The target is an arsenate reductase from Campylobacterales.

Target sequence: MKVYGIKNCDSVRKAVRFLRDRNIDFEMVDFKVNPVGCDTIERWLRQIPVEALFNSRGTSYRRLGLKKLDLDDDQKREWLCRENMLIKRPVIECDDGDIVVGYDEELYKDLFNGQCDT

Starting nanobody, numbered sequentially along the chain: QVQLQESGGGLVQAGGSLRLSCAASGRTSSISAMGWFRQAPGKEREFVTAIRLIRGITNYADSVKGRFTISRDNAKNTAYLQMNSLKPEDTAVYYCAGGRGNAVEFPPAYKYWGQGTQVTVSS

This is the structural model for those sequences.
Amino acid sequence: MKVYGIKNCDSVRKAVRFLRDRNIDFEMVDFKVNPVGCDTIERWLRQIPVEALFNSRGTSYRRLGLKKLDLDDDQKREWLCRENMLIKRPVIECDDGDIVVGYDEELYKDLFNGQCDT
Amino acid sequence: QVQLQESGGGLVQAGGSLRLSCAASGRTSSISAMGWFRQAPGKEREFVTAIRLIRGITNYADSVKGRFTISRDNAKNTAYLQMNSLKPEDTAVYYCAGGRGNAVEFPPAYKYWGQGTQVTVSS
């Protein structure tokens, strides 16, 4: 199991705490230290729509002025590869390749009752 | 392996009701959400509704809100779709899907699919 995000992000801290409280092993992948490439982004986008991965509410979206560009799905995919700070956090990737985006405690109770590790 | 079996399809007059069932068997612990999708001839498969199995959280397509209700019986590993106030445009093959619940409206998020059951709504 891998947890992708930024160590200091509030939602990432909550996710890590949830996993640790349950003694679930994971690898933390910090985008600032180990950025992900387009191969990873494309693998994720095979299972979720780009809107579920693309953070349009964050500082990076505003700083880059992306709202006025009226991006389509292909452009959003390209931006996620270039600017990992646009990725919604955390992304949890199970060993079978399935992903969960964002922190939701009730959803995590459904998913991490042994099912993610198959 | 999870196997999904739909039942309850058929012919019904407009304004009528049907109840579909989807029974899951096999390694049912590998699914945490069940969804219903439909496909009319010449159209792409579209999302109808989904339920997250443990907490019962539901999602509905706008076109069916207020008319369709999804529920589940976890003891039977079965999801139900109650379809009321049926319209001719509800005519389609209805497919049950099972998966982890990561993107319940997105067909590629589901690993397991039933064979489908025909629902025909006559005017």
């Amino acid at each position: 199991m891998k947890v992708y995000g930024i160590k200091n992000c509030d939602s990432v801290r909550k996710a890590v705490r949830f996993l640790r409280d349950r003694n679930i092993d994971f690898e933390m992948v910090d985008f600032k230290v180990n950025p992900v490439g387009c191969d990873t982004i494309e693998r994720w986008l095979r299972q979720i729509p780009v809107e579920a991965l693309f953070n349009s509410r964050g500082t990076s979206y505003r700083r880059l002025g992306l709202k006025k560009l009226d991006l389509d799905d292909d452009q959003k995919r390209e931006w996620l590869c270039r600017e990992n700070m646009l990725i919604k956090r955390p992304v949890i990737e199970c060993d079978d390749g399935d992903i969960v985006v964002g922190y939701d405690e009730e959803l995590y109770k459904d998913l991490f009752n042994g099912q993610c590790d198959t | 392996q999870v196997q999904l079996q739909e039942s309850g399809g058929g012919l019904v007059q407009a304004g009528g009701s049907l109840r579909l069932s989807c029974a899951a068997s096999g390694r049912t612990s590998s699914i945490s959400a069940m969804g219903w999708f439909r496909q009319a001839p010449g159209k792409e498969r579209e999302f109808v509704t989904a339920i997250r199995l443990i907490r019962g959280i539901t999602n509905y397509a706008d076109s069916v809100k207020g008319r369709f209700t999804i529920s589940r019986d976890n003891a039977k590993n079965t999801a139900y779709l109650q379809m009321n106030s049926l319209k001719p445009e509800d005519t389609a093959v209805y497919y049950c899907a099972g998966g982890r619940g990561n993107a319940v409206e997105f067909p590629p998020a589901y690993k397991y699919w039933g064979q489908g059951t025909q629902v025909t709504v006559s005017s």

All structures and outcomes here are computed predictions of binding, and none comes from an assay.

## Step 1: I31R, R52K, R100G, N102R

In the starting binder, Ile31 (CDR1) grazes target Gln115, and Arg52 (CDR2) rests on Leu107. In CDR3, Arg100 forms salt bridges with Asp96 and Asp98, packs against Asp98 and Leu111, and hydrogen-bonds to the Gln115 backbone. Binder Asn102 hydrogen-bonds to Gln47 and the Ile99 backbone.

The variant is inferior by the score, so the starting design remains the incumbent. No reliable pose emerges. Stripping the well-connected side chain from position 100 is a plausible cause, but the mutations cannot be judged separately.

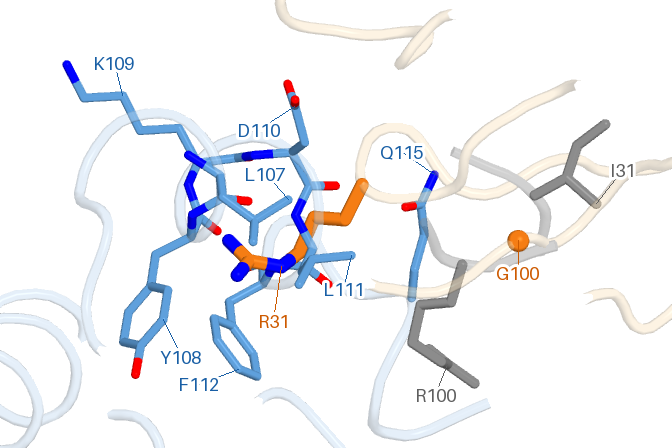
I31R and R100G laid onto the earlier pose near target Leu107, Asp110, Leu111 and Gln115, with old side chains gray, new ones orange and target residues blue. Dashes in these pictures mark polar contacts in a single prediction; the description keeps to bonds found in a majority of the models.

## Step 2: S29H

Binder Ser29, in CDR1, hydrogen-bonds through its backbone to target Gln115.

The mutation is predicted to be tolerated, with no real gain, and is not kept. His29 only brushes Gln115, and binder Arg100 stops packing on Leu111. Neither contact seems decisive here.

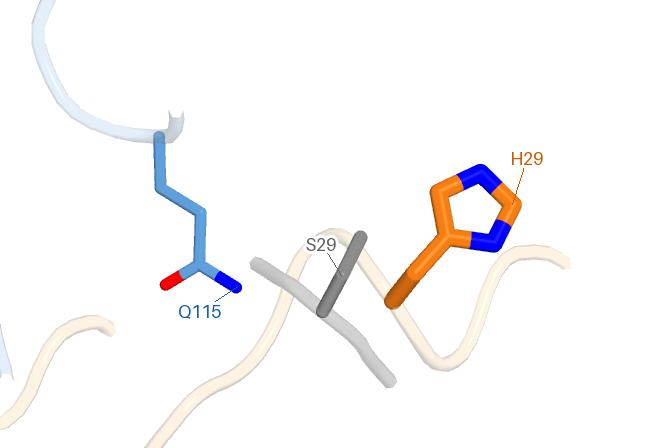
S29H beside target Gln115.

## Step 3: A103Y

Binder Ala103, in CDR3, sits against Ile48 in a target loop.

The modelled interaction gets stronger, and this variant becomes the incumbent. Tyr103 packs on the neighbouring Pro49, while binder Arg100 loses its packing on Leu111. Aromatic rings sit well against proline, and the larger side chain probably covers more of this nonpolar patch than a methyl group can.

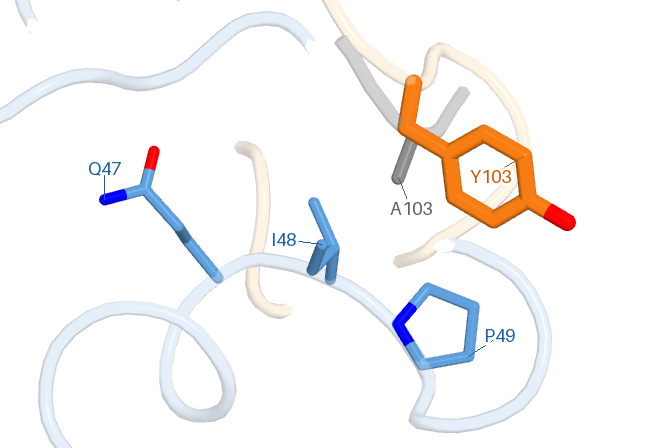
A103Y with target Gln47, Ile48 and Pro49.

## Step 4: R100Y

In the incumbent, Arg100 packs on target Cys94 and Asp98 and pairs its charge with Asp96 and Asp98.

The tyrosine variant is superior by the score, by a wide margin, and is carried forward. Tyr100 packs against Cys94, Asp98, Leu111 and Gln115 and hydrogen-bonds to the Leu111 backbone. Although the nearby aspartates make arginine look natural, the site apparently prefers a ring that fills the space between strand and helix, tipped with a hydroxyl that can bond to the main chain.

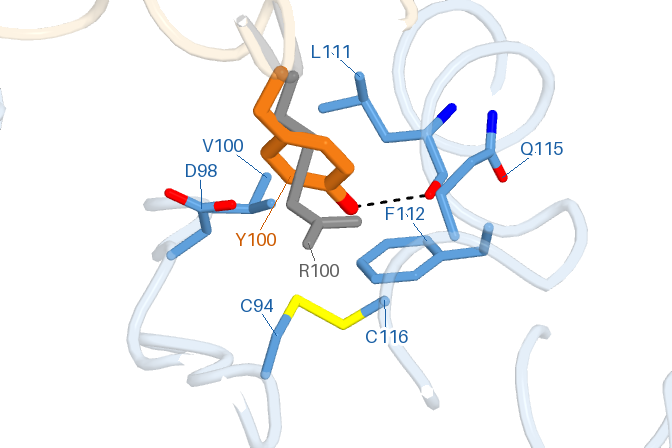
R100Y among target Cys94, Asp98, Leu111 and Gln115.

## Step 5: S32T, R52I, I54L, Y100R

Binder Ser32 lightly touches target Gln115, Arg52 lies on Leu107 and Asp110, and Ile54 skims Asp110, Asn113 and Gln115. Tyr100 holds the site just described.

The combination is predicted to be highly damaging and is dropped. Arg100 recovers its salt bridges with Asp96 and Asp98 but lacks the bond to the Leu111 backbone. Thr32, Ile52 and Leu54 make only glancing contacts, and binder Arg55 loses its polar links to Glu106. Given step 4, removing the tyrosine probably explains much of the loss, though the other mutations may contribute.

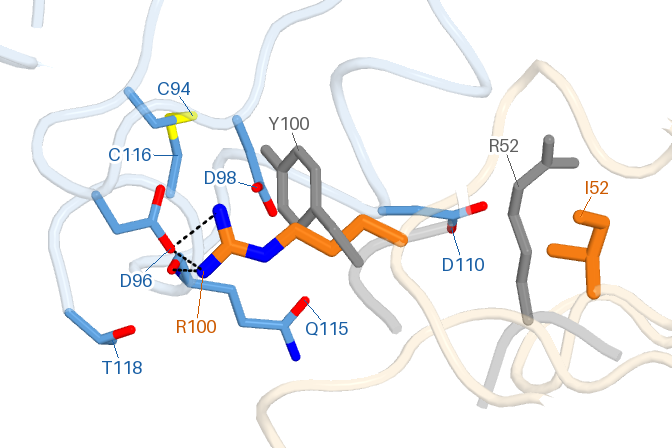
Y100R and R52I with target Cys94, Asp96, Asp98, Asp110 and Gln115.

## Step 6: I54Y, P108S, A109L, K111Y

Binder Ile54 skims the target around Asp110. In CDR3, Pro108 brushes Arg46 and Gln47, Ala109 brushes Gln47, and Lys111 forms salt bridges with Asp96 and Asp98.

This variant underperforms badly in silico, and the incumbent stands. It has no dependable pose to inspect. Removing the lysine's charge, crowding the rim with larger side chains or loosening CDR3 by replacing its proline could each be responsible.

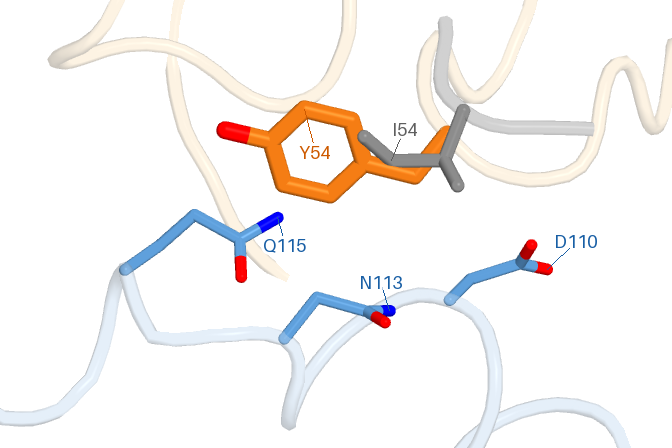
I54Y laid onto the earlier pose near target Asp110, Asn113 and Gln115.

## Step 7: R55L, F106W

Binder Arg55, in CDR2, forms salt bridges with target Glu106 and Asp110, bonds to the Glu106 backbone and packs on Asp110 and the like-charged Lys109. Phe106, in CDR3, covers Gln47, Ile48 and Pro49.

The modelled interaction is essentially unchanged, and neither mutation is kept. Leu55 packs on Asp110 and bonds to it through its own backbone, while Trp106 retains Ile48 and Pro49. Binder Arg52 gains a salt bridge to Asp110, and Ile54 also engages that residue. These new contacts, with relief of the repulsion from Lys109, may offset the lost ones.

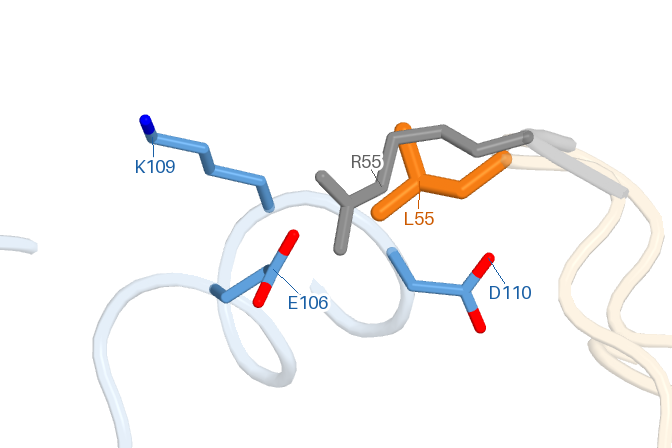
R55L beside target Glu106, Lys109 and Asp110.

## Step 8: S30K, P107I

Neither binder Ser30 in CDR1 nor Pro107 in CDR3 has a consistent contact with the target.

The pair is predicted to be advantageous, and both enter the incumbent. Lys30 reaches target Asp96 to form a salt bridge, while Ile107 still has no steady partner. Binder Ile54 and Arg55 also gain contacts with Asp110 and Glu106. A new positive charge beside an acidic loop is the easiest explanation, but an effect of Ile107 on CDR3 shape cannot be excluded.

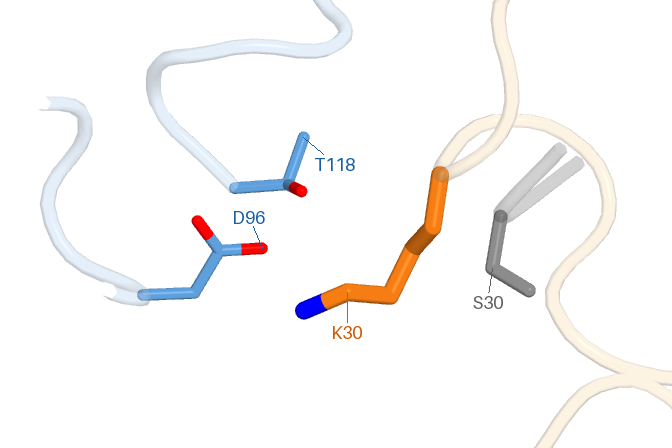
S30K with target Asp96 and Thr118.

## Step 9: R52K, G99R, N102Q, A109G

Binder Arg52 packs on target Leu107 and Asp110, and Gly99 has no lasting contact. Asn102 packs on Val100 and Leu107 and bonds to the Val101 backbone, while Ala109 just reaches Gln47.

Together the mutations are predicted to stabilize the complex, and all are carried forward. Arg99 adds a hydrogen bond to the Gln47 backbone, Gln102 keeps the asparagine's contacts, and binder Tyr100 now also packs on Cys116. Lys52 has no steady contact, Gly109 stays peripheral, and binder Arg55 loses some contact with Glu106. The new bond from Arg99 is a candidate for the gain, although this step alone cannot assign credit.

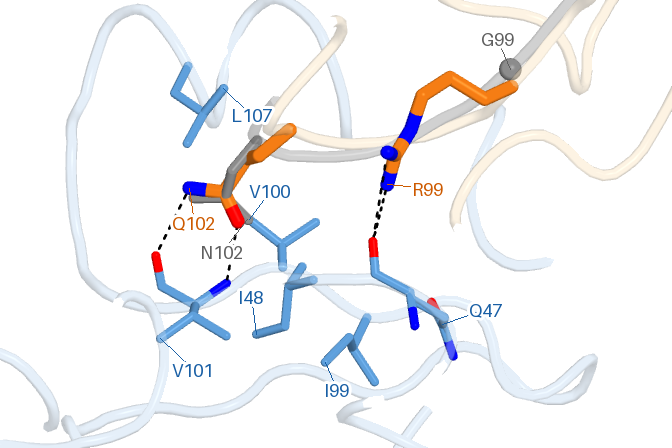
N102Q and G99R with target Gln47, Val100, Val101 and Leu107.

## Step 10: R99G

This mutation returns binder Arg99, which bonds to the target Gln47 backbone, to glycine.

The modelled interaction gets much weaker, so the arginine stays. Gly99 has no stable contact, and the adjacent Tyr100 shifts toward target Val100, losing Cys94, Cys116 and its bond to Leu111. This isolates position 99 as important in the current background. Arginine probably both anchors the loop and, being less flexible in its backbone than glycine, helps keep the tyrosine seated.

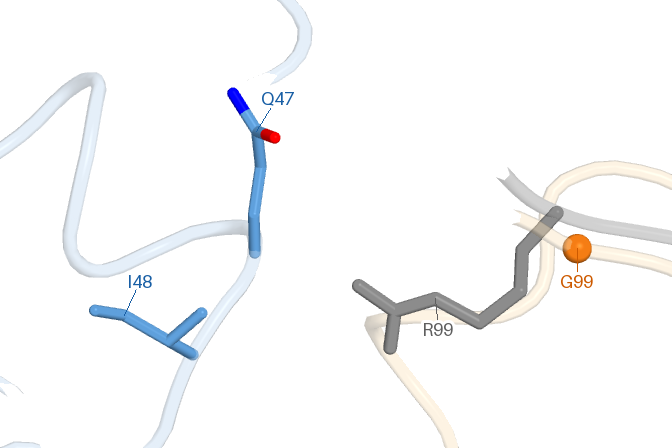
R99G near target Gln47 and Ile48.

## Step 11: K30R, Y100I

Binder Lys30 now forms salt bridges with target Asp96 and Asp98 and bonds to the Cys116 backbone. Tyr100 contacts Cys94, Asp98, Leu111, Gln115 and Cys116, with its hydrogen bond to Leu111.

The variant is far inferior by the score and is set aside. Arg30 keeps the Asp96 salt bridge and packs on Gln115, but misses Asp98 and Cys116. Ile100 lies against Asp98, Val100, Leu107 and Leu111 without a hydrogen bond, and binder Arg55 lets go of Asp110. Either mutation could account for the decline.

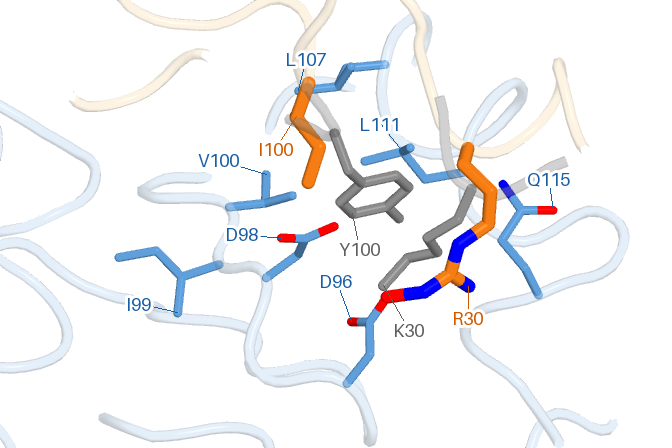
Y100I and K30R with target Asp96, Asp98, Val100, Leu107, Leu111 and Gln115.

## Step 12: Y100E, G101Q

Binder Tyr100 occupies its site between target Cys94 and Leu111, and Gly101 makes faint contact with Ile99 and Leu111.

These mutations are predicted to destabilize the complex severely and are discarded. The variant finds no convincing pose. Glutamate would replace the ring with a negative charge near Asp96 and Asp98, which should repel it, and there may be little room for a side chain at 101.

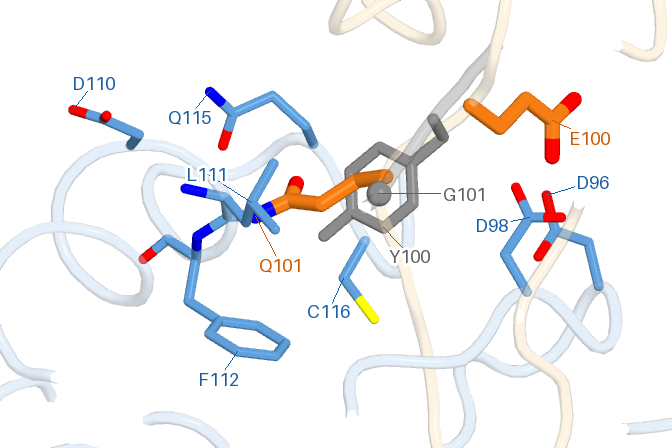
Y100E and G101Q laid onto the earlier pose near target Asp96, Asp98, Leu111 and Gln115.

## Step 13: Y103V

Binder Tyr103 now spreads across target Ile48, Pro49 and Ala52.

Valine performs about equally in silico, and the incumbent keeps tyrosine. Val103 packs only on Pro49, while binder Gln102 trades packing on Leu107 for Val101. Taken with step 3, this suggests that nonpolar contact with Pro49 is what counts, and that it does not require a ring.

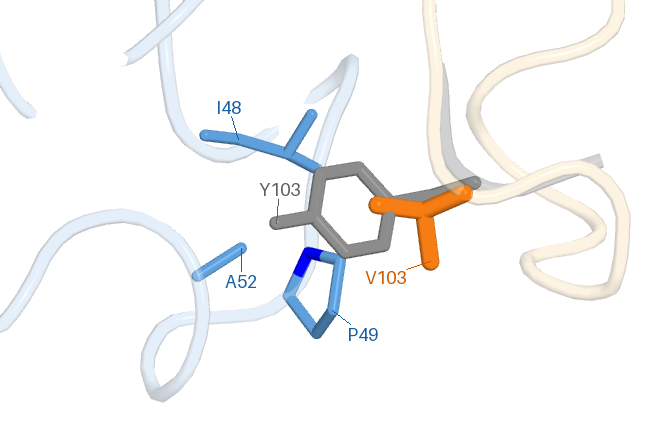
Y103V with target Ile48, Pro49 and Ala52.

## Step 14: R99Y, Y100V, Q102N, F106D

All these positions lie in the binder's CDR3. Arg99 bonds to the target Gln47 backbone, Tyr100 fills the site by Leu111, Gln102 engages Val100, Val101 and Leu107, and Phe106 covers Gln47 through Pro49.

The set is predicted to be very damaging and is not adopted. No trustworthy pose is obtained. The variant removes both Arg99 and Tyr100 and would put a charge against nonpolar Ile48 and Pro49, so there are several likely causes.

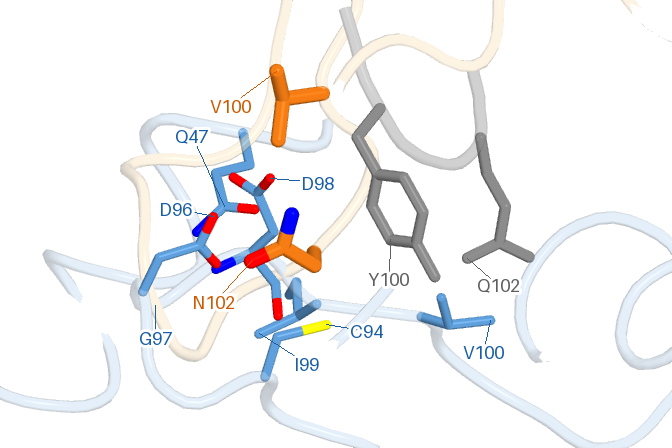
Y100V and Q102N laid onto the earlier pose near target Cys94, Asp98, Ile99 and Val100.

## Step 15: Y100I

Here the mutation from step 11 is made alone, replacing the binder ring that contacts target Cys94, Asp98, Leu111, Gln115 and Cys116.

The modelled interaction becomes far weaker, and tyrosine is retained. Ile100 packs only on Asp98 and Leu111, with no bond to the Leu111 backbone. Hydrophobicity alone is evidently insufficient, probably because a short, branched side chain lacks the tyrosine's reach and hydroxyl. Y100I could thus explain step 11 by itself, leaving K30R unresolved.

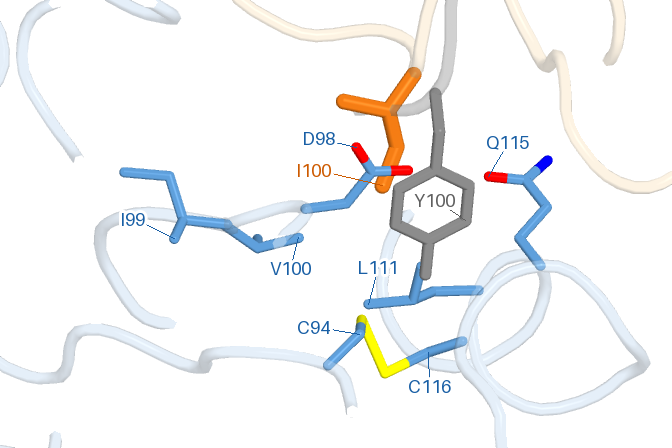
Y100I among target Cys94, Asp98, Leu111, Gln115 and Cys116.

## Step 16: R55N, Q102I

Binder Arg55 forms salt bridges with target Glu106 and Asp110 and packs on the latter. Gln102 lies on Val100 and Leu107 and bonds to the Val101 backbone.

The variant underperforms in silico, so the incumbent is unchanged. Asn55 hardly reaches Asp110, and Ile102 keeps only Leu107. Contacts gained elsewhere, such as binder Arg27 on Thr118, do not make up the difference. Since Arg55 was replaceable in step 7, the lost backbone bond at 102 is a reasonable suspect, but neither mutation is isolated.

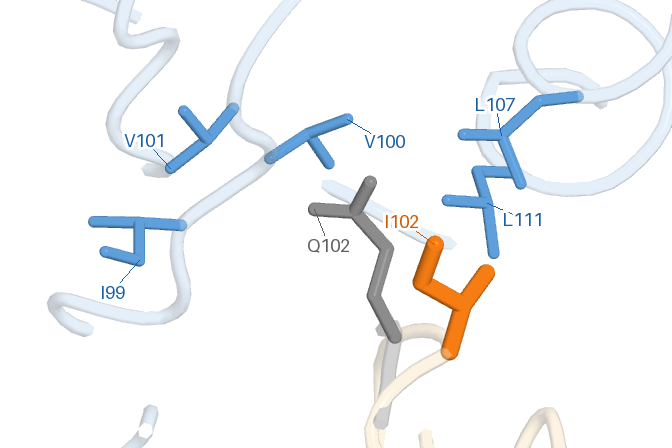
Q102I with target Val100, Val101 and Leu107.

## Step 17: I54R

Binder Ile54, in CDR2, packs against target Asp110.

The mutation is neutral by the score and is not kept. Arg54 preserves the packing and adds a salt bridge to Asp110. That may be worth little because the pairing is probably exposed to water and binder Arg55 already engages this aspartate.

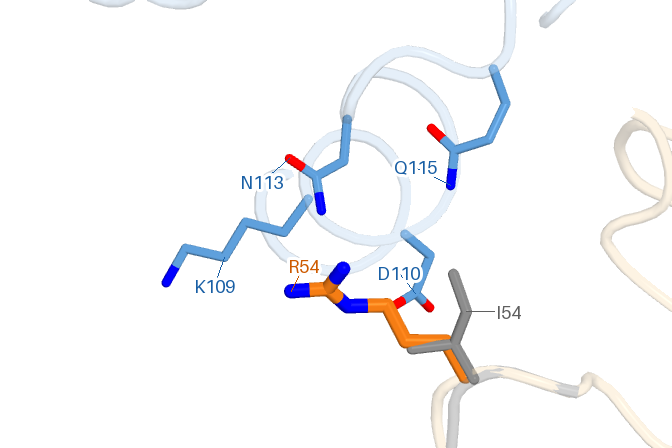
I54R near target Lys109, Asp110, Asn113 and Gln115.

## What this target wants from a binder

The best design overall is the incumbent from step 9, carrying S30K, R52K, G99R, R100Y, N102Q, A103Y, P107I and A109G. It is far superior to the start by the score, and its interface is predicted with confidence.

Final sequence: QVQLQESGGGLVQAGGSLRLSCAASGRTSKISAMGWFRQAPGKEREFVTAIKLIRGITNYADSVKGRFTISRDNAKNTAYLQMNSLKPEDTAVYYCAGRYGQYVEFIPGYKYWGQGTQVTVSS

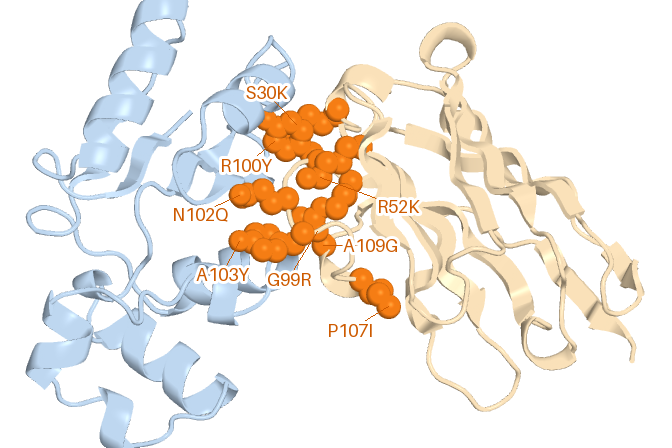
The final complex, with the target pale blue, the binder pale orange and side chains that differ from the start as orange spheres.

The predictions favor an interface centred on CDR3, with the clearest evidence at binder positions 99 and 100. Tyrosine at 100 fills the site lined by target Cys94, Asp98, Leu111, Gln115 and Cys116 and bonds to the Leu111 backbone. Arginine at 99 bonds to the Gln47 backbone and appears to support the tyrosine.

Around this core, the predictions favor nonpolar cover of target Ile48 and Pro49, with tyrosine or valine at binder position 103 and an aromatic residue at 106. They also lean toward an amide at 102 that bonds to the Val101 backbone, and lysines at 30 and 111 facing Asp96 and Asp98. The support for 30, 102, 106 and 111 comes only from combined mutations. CDR2, along the target's Glu106 and Asp110 helix, looks more permissive, and an extra salt bridge there brings no predicted gain.

The clearest things to avoid are glycine at 99 and arginine or isoleucine at 100. Variants that put an acidic residue at 100 or 106, among other mutations, also fare badly in the models.